A methionine on a helical stretch of the DUF6883 domain-containing protein from Opitutae, with a proline right after it, offered a hydrophobic foothold in a site that also took in several strands and a loop. The binder designed against it was a nanobody, numbered here sequentially along its chain, as is the target. All structures and effects described were computed, and none was measured.

Target sequence: MELPSKENCYVDERKVTDYLLNTSQMPAAAKARFFISCGFTLDEWPELARALKAHGQTQCVVGTTESAYGAKYEIEGPLKCPDSRSPVVRSVWQIDKDELAPRLITAYPVLK

Starting nanobody: EVQLVESGGGLVQAGGSLRLFCAASGFTIEDYDMAWLRQAPGKRREWVALIDRGGEIDYADSVKDRFTISRDNAKNTVSLQMNSLKPEDTAIYFCARIEDDEVDLWGQGTQVTVSS

Co-folded model of the target and the binder:
Amino acid sequence: MELPSKENCYVDERKVTDYLLNTSQMPAAAKARFFISCGFTLDEWPELARALKAHGQTQCVVGTTESAYGAKYEIEGPLKCPDSRSPVVRSVWQIDKDELAPRLITAYPVLK
Amino acid sequence: EVQLVESGGGLVQAGGSLRLFCAASGFTIEDYDMAWLRQAPGKRREWVALIDRGGEIDYADSVKDRFTISRDNAKNTVSLQMNSLKPEDTAIYFCARIEDDEVDLWGQGTQVTVSS
């Protein structure tokens, strides 16, 4: 099962720069430490945005939920990282009511 | 039914300690990021402590080294040990479940009052 409208999925700059690469701000600080440990940097923030976009476009839907703001899709699979690792990551995407394109909500490692 | 119920609040003198508890029902806490937030009179809710589903912990700078968040997966509870309490810690403390970096379930809150 694939992300609906996957070719149009997008990652907002602020989601990356203010949360997923920001080690000083709850609730995403631990996620930021993870991505930085994989070689992503704030100076090259578009690299994480592109990696997450590709993750949403190429990996499998493992869950769906309805929310007050639309449908959410959980995508799970390897994420290509600058340090050459491909850890398993879950990215969460939402198609807002009356919108077509999935937007990234968050992403985090899947640990055993 | 999905809910969070806080307990352990009360009145304590400055320098004292309290332990807050949060009992979750209707879901498994280890599947979520869990947090404590607080709201002092006339102020916005602020993050106090967070434990993510992988066990990573974060604290607000103002409580670091004084507060300890922990989770008991067997009892399905989250706790906040608060030591060296100050009058500035006076607030309603809320347990929260975090989904996708947002609070999607709040407890009712428990009052903590620290007298000088």

Each candidate was made by editing the reference, meaning the best nanobody up to that point, and was compared with it.

The first candidate carried Gly54Leu in CDR2, where the glycine had only grazed target Leu111. The predicted interface was more stable, and this candidate became the reference. The leucine lay against target Pro109, Leu111 and Lys112, probably burying nonpolar surface that glycine, lacking a side chain, had left open.

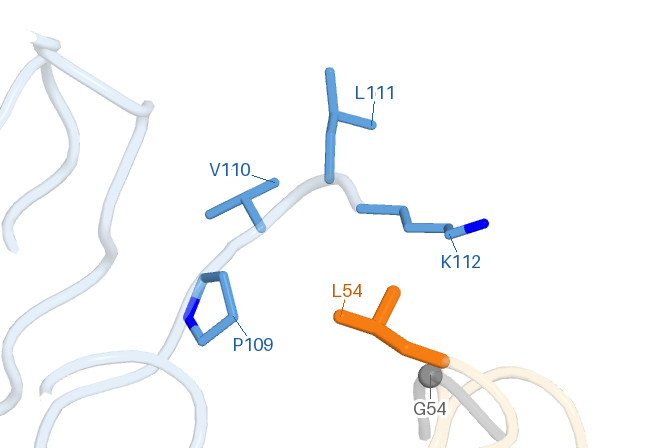
Gly54Leu beside target Pro109 to Lys112, with the old residue in gray, the new one in orange and the target in blue. These views use one predicted model apiece and draw its polar contacts as dashes; the text goes by what most predictions agree on, which may be fewer bonds.

Tyr59Arg in CDR2 came with Asp100Pro and Asp101Leu in CDR3. Tyr59 had brushed target Met26, while Asp100 had paired with target Lys72 and touched Val92 and Thr106. Asp101 had packed on target Pro27 and Lys31, with a salt bridge to Lys31 and a hydrogen bond to Thr106. This sequence was predicted to bind far more loosely, and it could not be placed reliably. Removing both salt bridges may have contributed.

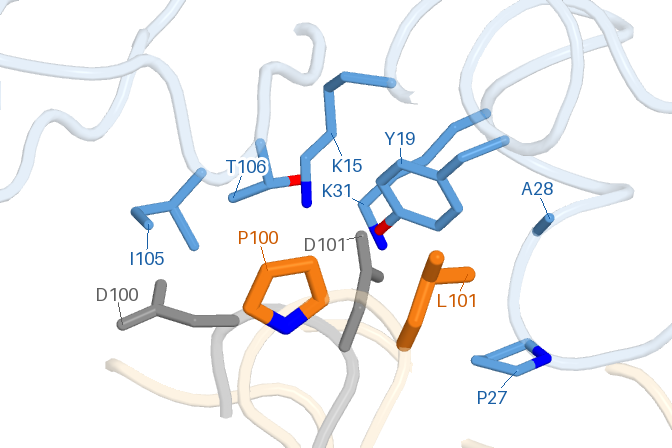
Asp100Pro and Asp101Leu with target Pro27, Lys31, Ile105 and Thr106.

Asp58Thr in CDR2 was combined with Glu99Leu and Asp100Tyr in CDR3. Asp58 had touched target Met26 and paired with Arg33, and both Glu99 and Asp100 had sat near the like charge of target Glu74. The modelled complex appeared more stable, and all three edits entered the reference. Thr58 packed on target Met26 and Ala29 and hydrogen-bonded to Arg33, which also gained a bond to the backbone of binder Ile57. Leu99 made no lasting contact. Tyr100 rested on target Lys72, Val92 and Thr106 and hydrogen-bonded to Glu74. Trading repulsion for packing and a hydrogen bond plausibly helped, though no edit could be credited alone.

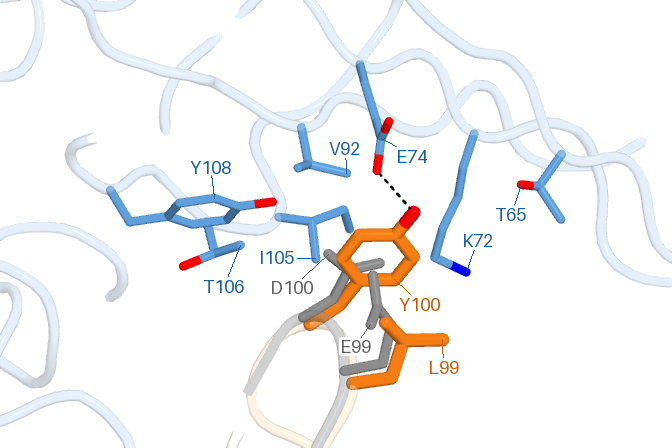
Asp100Tyr and Glu99Leu with target Lys72, Glu74, Val92 and Thr106.

Another candidate joined Leu50Tyr and Arg53Pro in CDR2 with Tyr100Asn. Leu50 had touched target Pro27, Arg53 had packed on and hydrogen-bonded to target Tyr108, and Tyr100 had covered the strand patch around target Val92. In the prediction, these edits strongly disfavored complex formation. No dependable pose emerged, so crowding at position 50, a constrained backbone at 53 and the missing ring at 100 all remained possible causes.

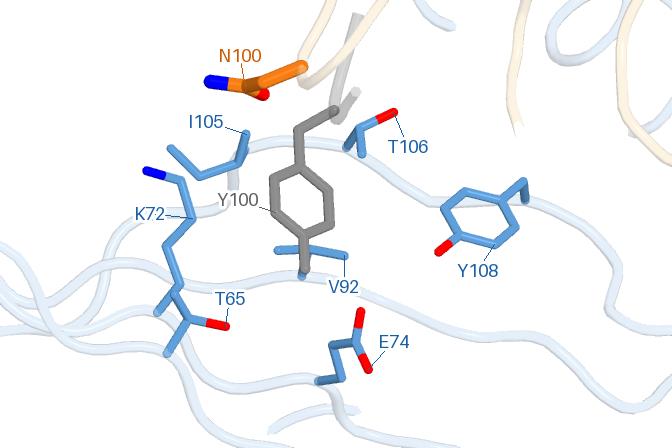
Tyr100Asn laid onto the reference pose, with target Lys72, Glu74, Val92 and Thr106.

Ile57Pro, Ile98His and Tyr100Thr altered the backbone contact with target Arg33, a CDR3 contact with target Pro27 and the ring on the strand patch, respectively. Much predicted affinity was lost, and the binder's position was uncertain. Proline cannot donate a backbone hydrogen bond and threonine is much shorter than tyrosine, either of which could have mattered.

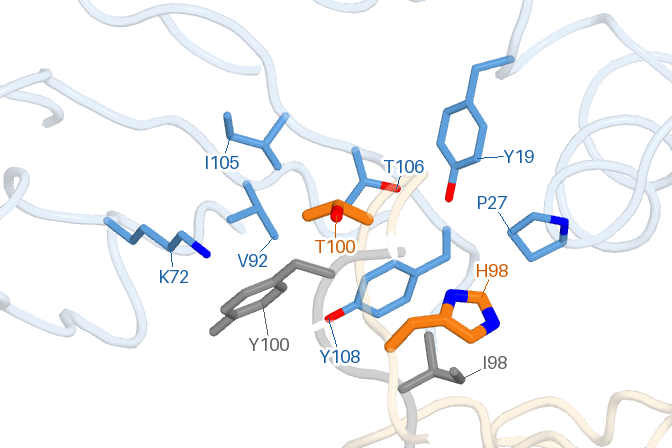
Tyr100Thr and Ile98His with target Pro27, Lys72, Val92 and Thr106.

Thr58Pro and Tyr100His replaced the hydrogen-bond partners of target Arg33 and Glu74. In the model, they left the binder much worse at binding. Pro58 kept only the contact with target Met26, and the neighboring backbone bond to Arg33 disappeared. His100 bonded to target Glu74 and Tyr108 and touched Val92, but no longer packed on Lys72 or Thr106. New salt bridges, from binder Asp33 to target Lys31 and binder Glu102 to target Lys72, apparently did not compensate.

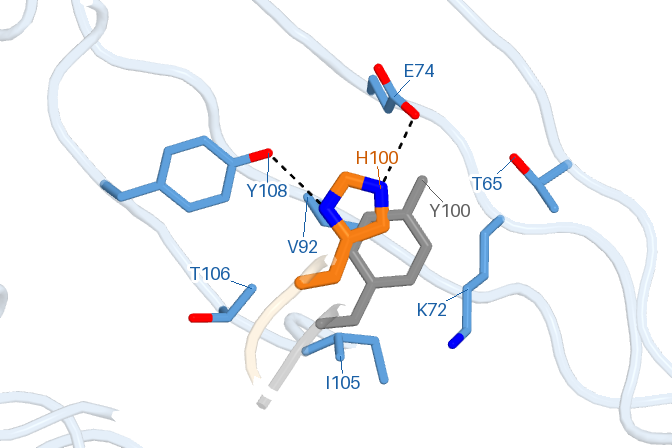
Tyr100His with target Lys72, Glu74, Val92, Thr106 and Tyr108.

Tyr100His was also paired with Ile57Ala, at the residue whose backbone had held target Arg33. The computed interface was far less stable. Ala57 preserved that bond, and His100 still bonded to target Glu74 and touched Lys72 and Val92, though not Thr106. Suspicion fell on the smaller ring, but a role for the isoleucine side chain could not be excluded.

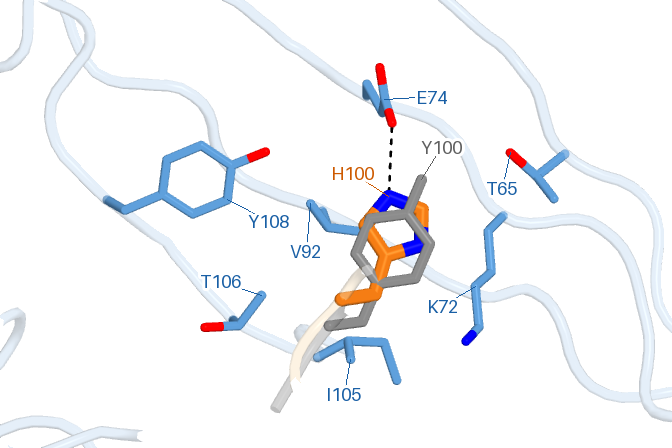
Tyr100His among target Lys72, Glu74, Val92 and Thr106.

Arg53Ala, Leu54Gly and Tyr59Asp all fell in CDR2. Arg53 had engaged target Tyr108, Leu54 had lain on target Pro109 and Lys112, and Tyr59 had scarcely reached target Met26. The sequence was expected to bind much more loosely and had no trustworthy pose. It undid the earlier gain at position 54 while trimming the neighbor, which probably weakened the hold on the target's Tyr108 and adjoining loop.

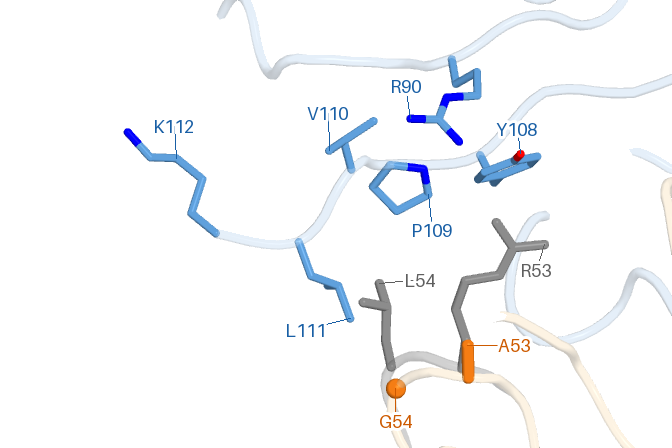
Leu54Gly and Arg53Ala with target Arg90 and Tyr108 to Lys112.

Leu50Met and Asp101Ala changed two residues that had packed on target Pro27, the aspartate also bonding to target Lys31 and Thr106. The modelled complex appeared far less stable. Met50 touched target Met26 and Pro27, whereas Ala101 touched only target Tyr19. Binder Asp33 picked up a salt bridge to Lys31, yet losing the carboxylate between the target's helix and strand seemed the likelier cause of the drop.

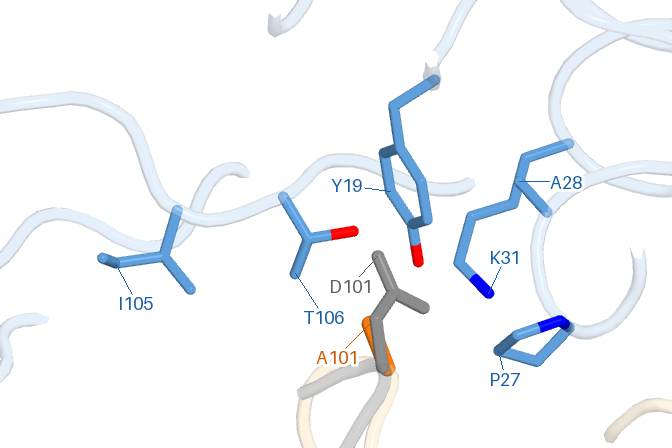
Asp101Ala with target Tyr19, Pro27, Lys31 and Thr106.

Glu56Arg in CDR2 was tried together with Thr58Pro and Tyr100His. In the reference, Glu56 had paired with target Lys112, Thr58 had bonded to target Arg33, and Tyr100 to target Glu74. The edits were predicted to disfavor complex formation heavily, and no credible pose was found. A positive charge near lysine and arginine could be repelled, but the other two edits had already fared poorly without it.

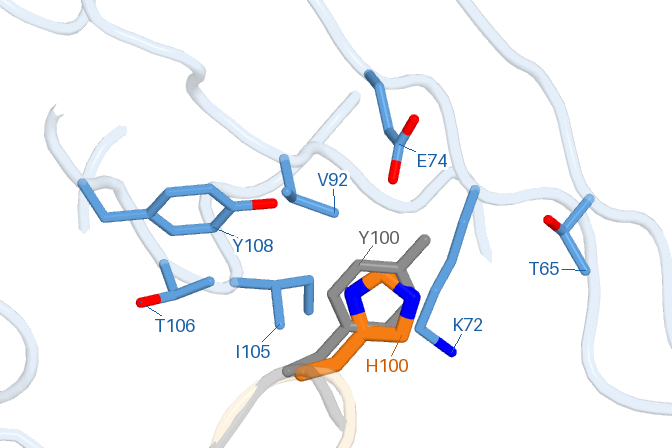
Tyr100His superimposed on the reference pose, with target Lys72, Glu74, Val92 and Thr106.

Arg53Gly and Ile57Thr changed the residue that had engaged target Tyr108, close to the like charge of target Arg90, and the one whose backbone had bonded to target Arg33. Predicted affinity was lost. Thr57 kept the backbone bond, while Gly53 made no persistent contact. The Tyr108 contact may therefore have been worth more than relief from the repulsion.

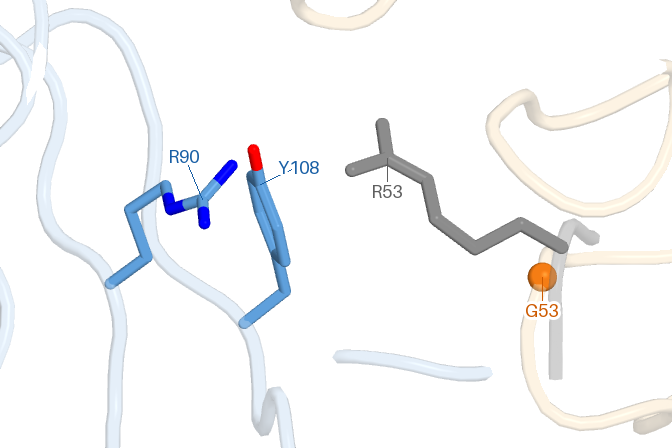
Arg53Gly with target Arg90 and Tyr108.

Ile98Val alone shortened a CDR3 side chain that had packed on target Pro27. In the model, the binder was about as good at binding as before, and the reference was unchanged. Valine hardly reached the proline, suggesting that this contact contributed little.

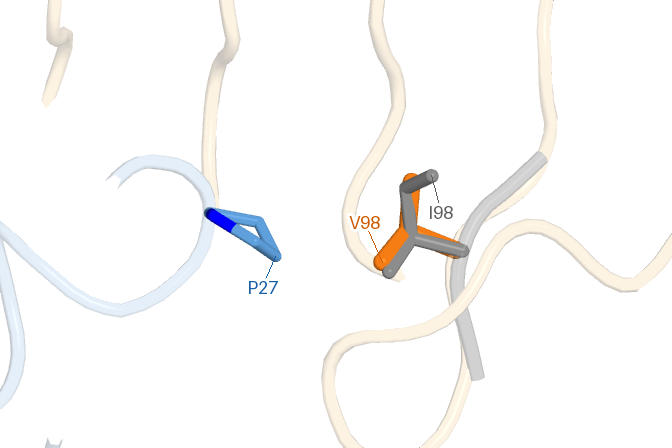
Ile98Val with target Pro27.

Leu50Ala and Arg53Lys replaced side chains that had rested on target Pro27 and Tyr108, respectively. The predicted interface was much less stable, with no well-defined pose. Alanine may have left a gap by the proline, and lysine keeps arginine's charge without its flat, hydrogen-bonding guanidinium group, but the two effects could not be separated.

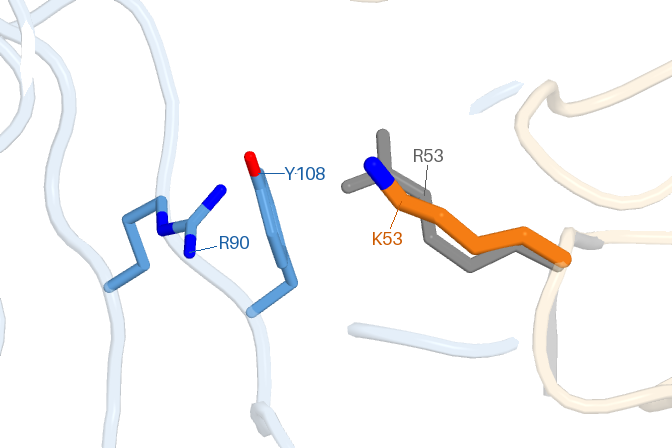
Arg53Lys laid onto the reference pose, with target Arg90 and Tyr108.

Asp33Glu in CDR1 was combined with Ile98Val. Asp33 had paired with target Lys31 in the starting design but only skimmed it in the reference, and Ile98 had touched target Pro27. This sequence was predicted to bind more tightly and became the reference, with both edits kept. Glu33 formed a salt bridge with Lys31, and Val98 had no steady contact. Since Ile98Val alone had been neutral, the gain probably came from glutamate's longer reach.

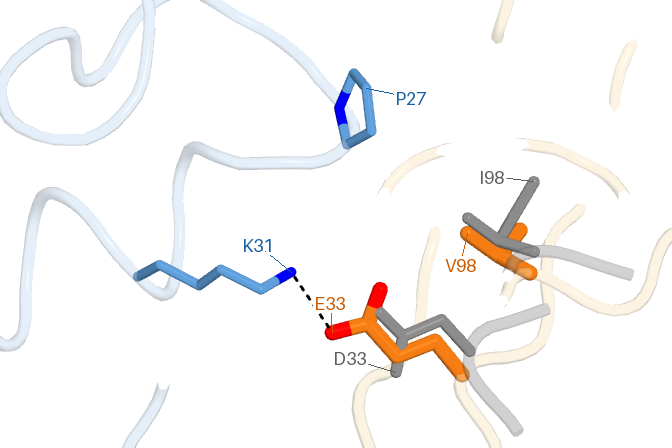
Asp33Glu and Ile98Val with target Pro27 and Lys31.

Tyr100Leu alone replaced the ring that had packed on target Lys72, Val92 and Thr106 and bonded to Glu74. The modelled complex appeared far less stable. Leucine kept Lys72 and Val92 but lost Thr106 and the hydrogen bond. Elsewhere, binder Glu56 lost a salt bridge with target Arg33, and binder Asp101 gained contact with target Tyr19. Hydrophobic bulk seemed insufficient here without tyrosine's reach and hydroxyl.

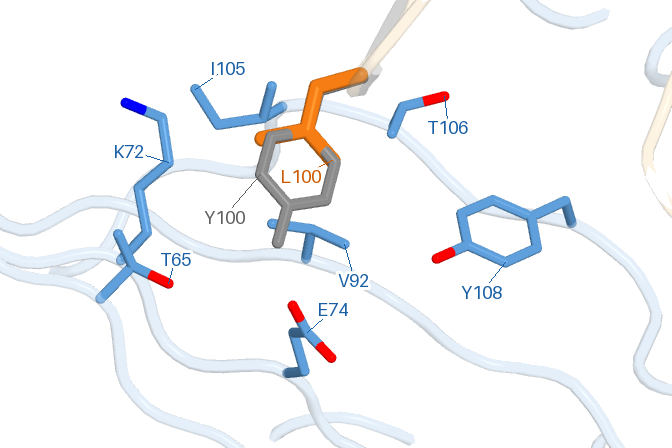
Tyr100Leu with target Lys72, Glu74, Val92 and Thr106.

Thr58Ile and Asp101Pro removed the hydroxyl-bearing residue at target Arg33 and the carboxylate at target Lys31 and Thr106. The computed result strongly disfavored complex formation and gave no reliable pose. Neither new side chain could supply those polar bonds, a plausible but unconfirmed explanation.

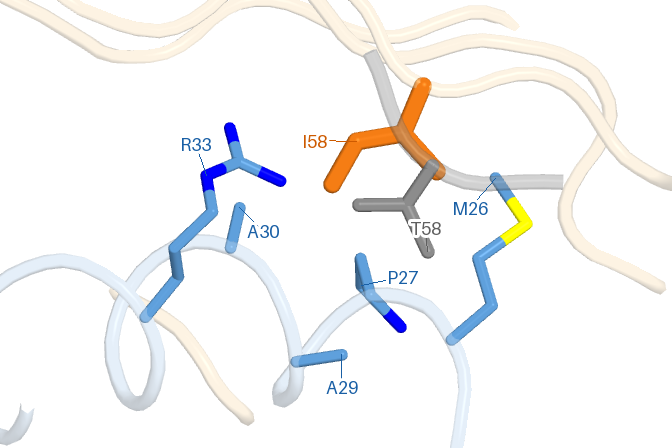
Thr58Ile with target Met26, Ala29 and Arg33.

The best design overall carried Asp33Glu, Gly54Leu, Asp58Thr, Ile98Val, Glu99Leu and Asp100Tyr. Its interface was confidently modelled, and it was predicted to bind far better than the starting nanobody.

Final nanobody: EVQLVESGGGLVQAGGSLRLFCAASGFTIEDYEMAWLRQAPGKRREWVALIDRLGEITYADSVKDRFTISRDNAKNTVSLQMNSLKPEDTAIYFCARVLYDEVDLWGQGTQVTVSS

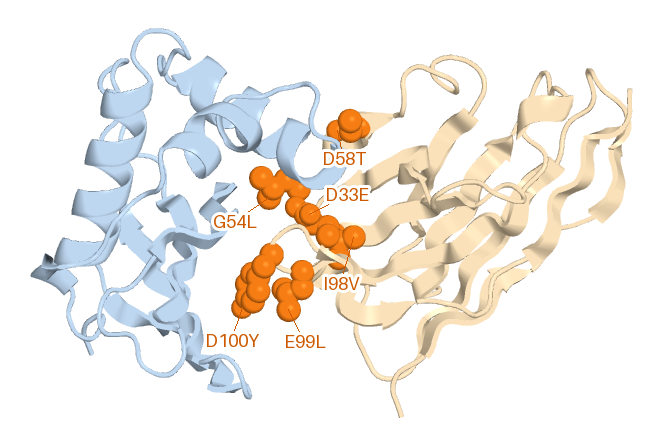
The whole final complex, with the target in pale blue, the binder in pale orange and side chains that differ from the start as orange spheres.

The predictions favored a binder that covered the target's nonpolar patches and satisfied the charges beside them. At the helical stretch, framework Trp47 packed on target Met26 and Pro27, with binder Leu50 also on Pro27. Target Lys31 suited acidic partners, binder Glu33 and Asp101, while target Arg33 was held by binder Glu56, Thr58 and the backbone at 57. On the strands, the clearest preference was for tyrosine at binder position 100, spanning target Lys72, Val92 and Thr106 and bonding to Glu74. Leucine at 54 suited target Pro109 and Leu111, whereas position 98 tolerated a smaller side chain.

The predictions argued against replacing Tyr100 or leaving glycine at 54. Less firmly, because those edits came in groups, they also argued against acidic residues near target Glu74, losing the carboxylate at 101, replacing Leu50 or Arg53, and putting proline into the contacting loops.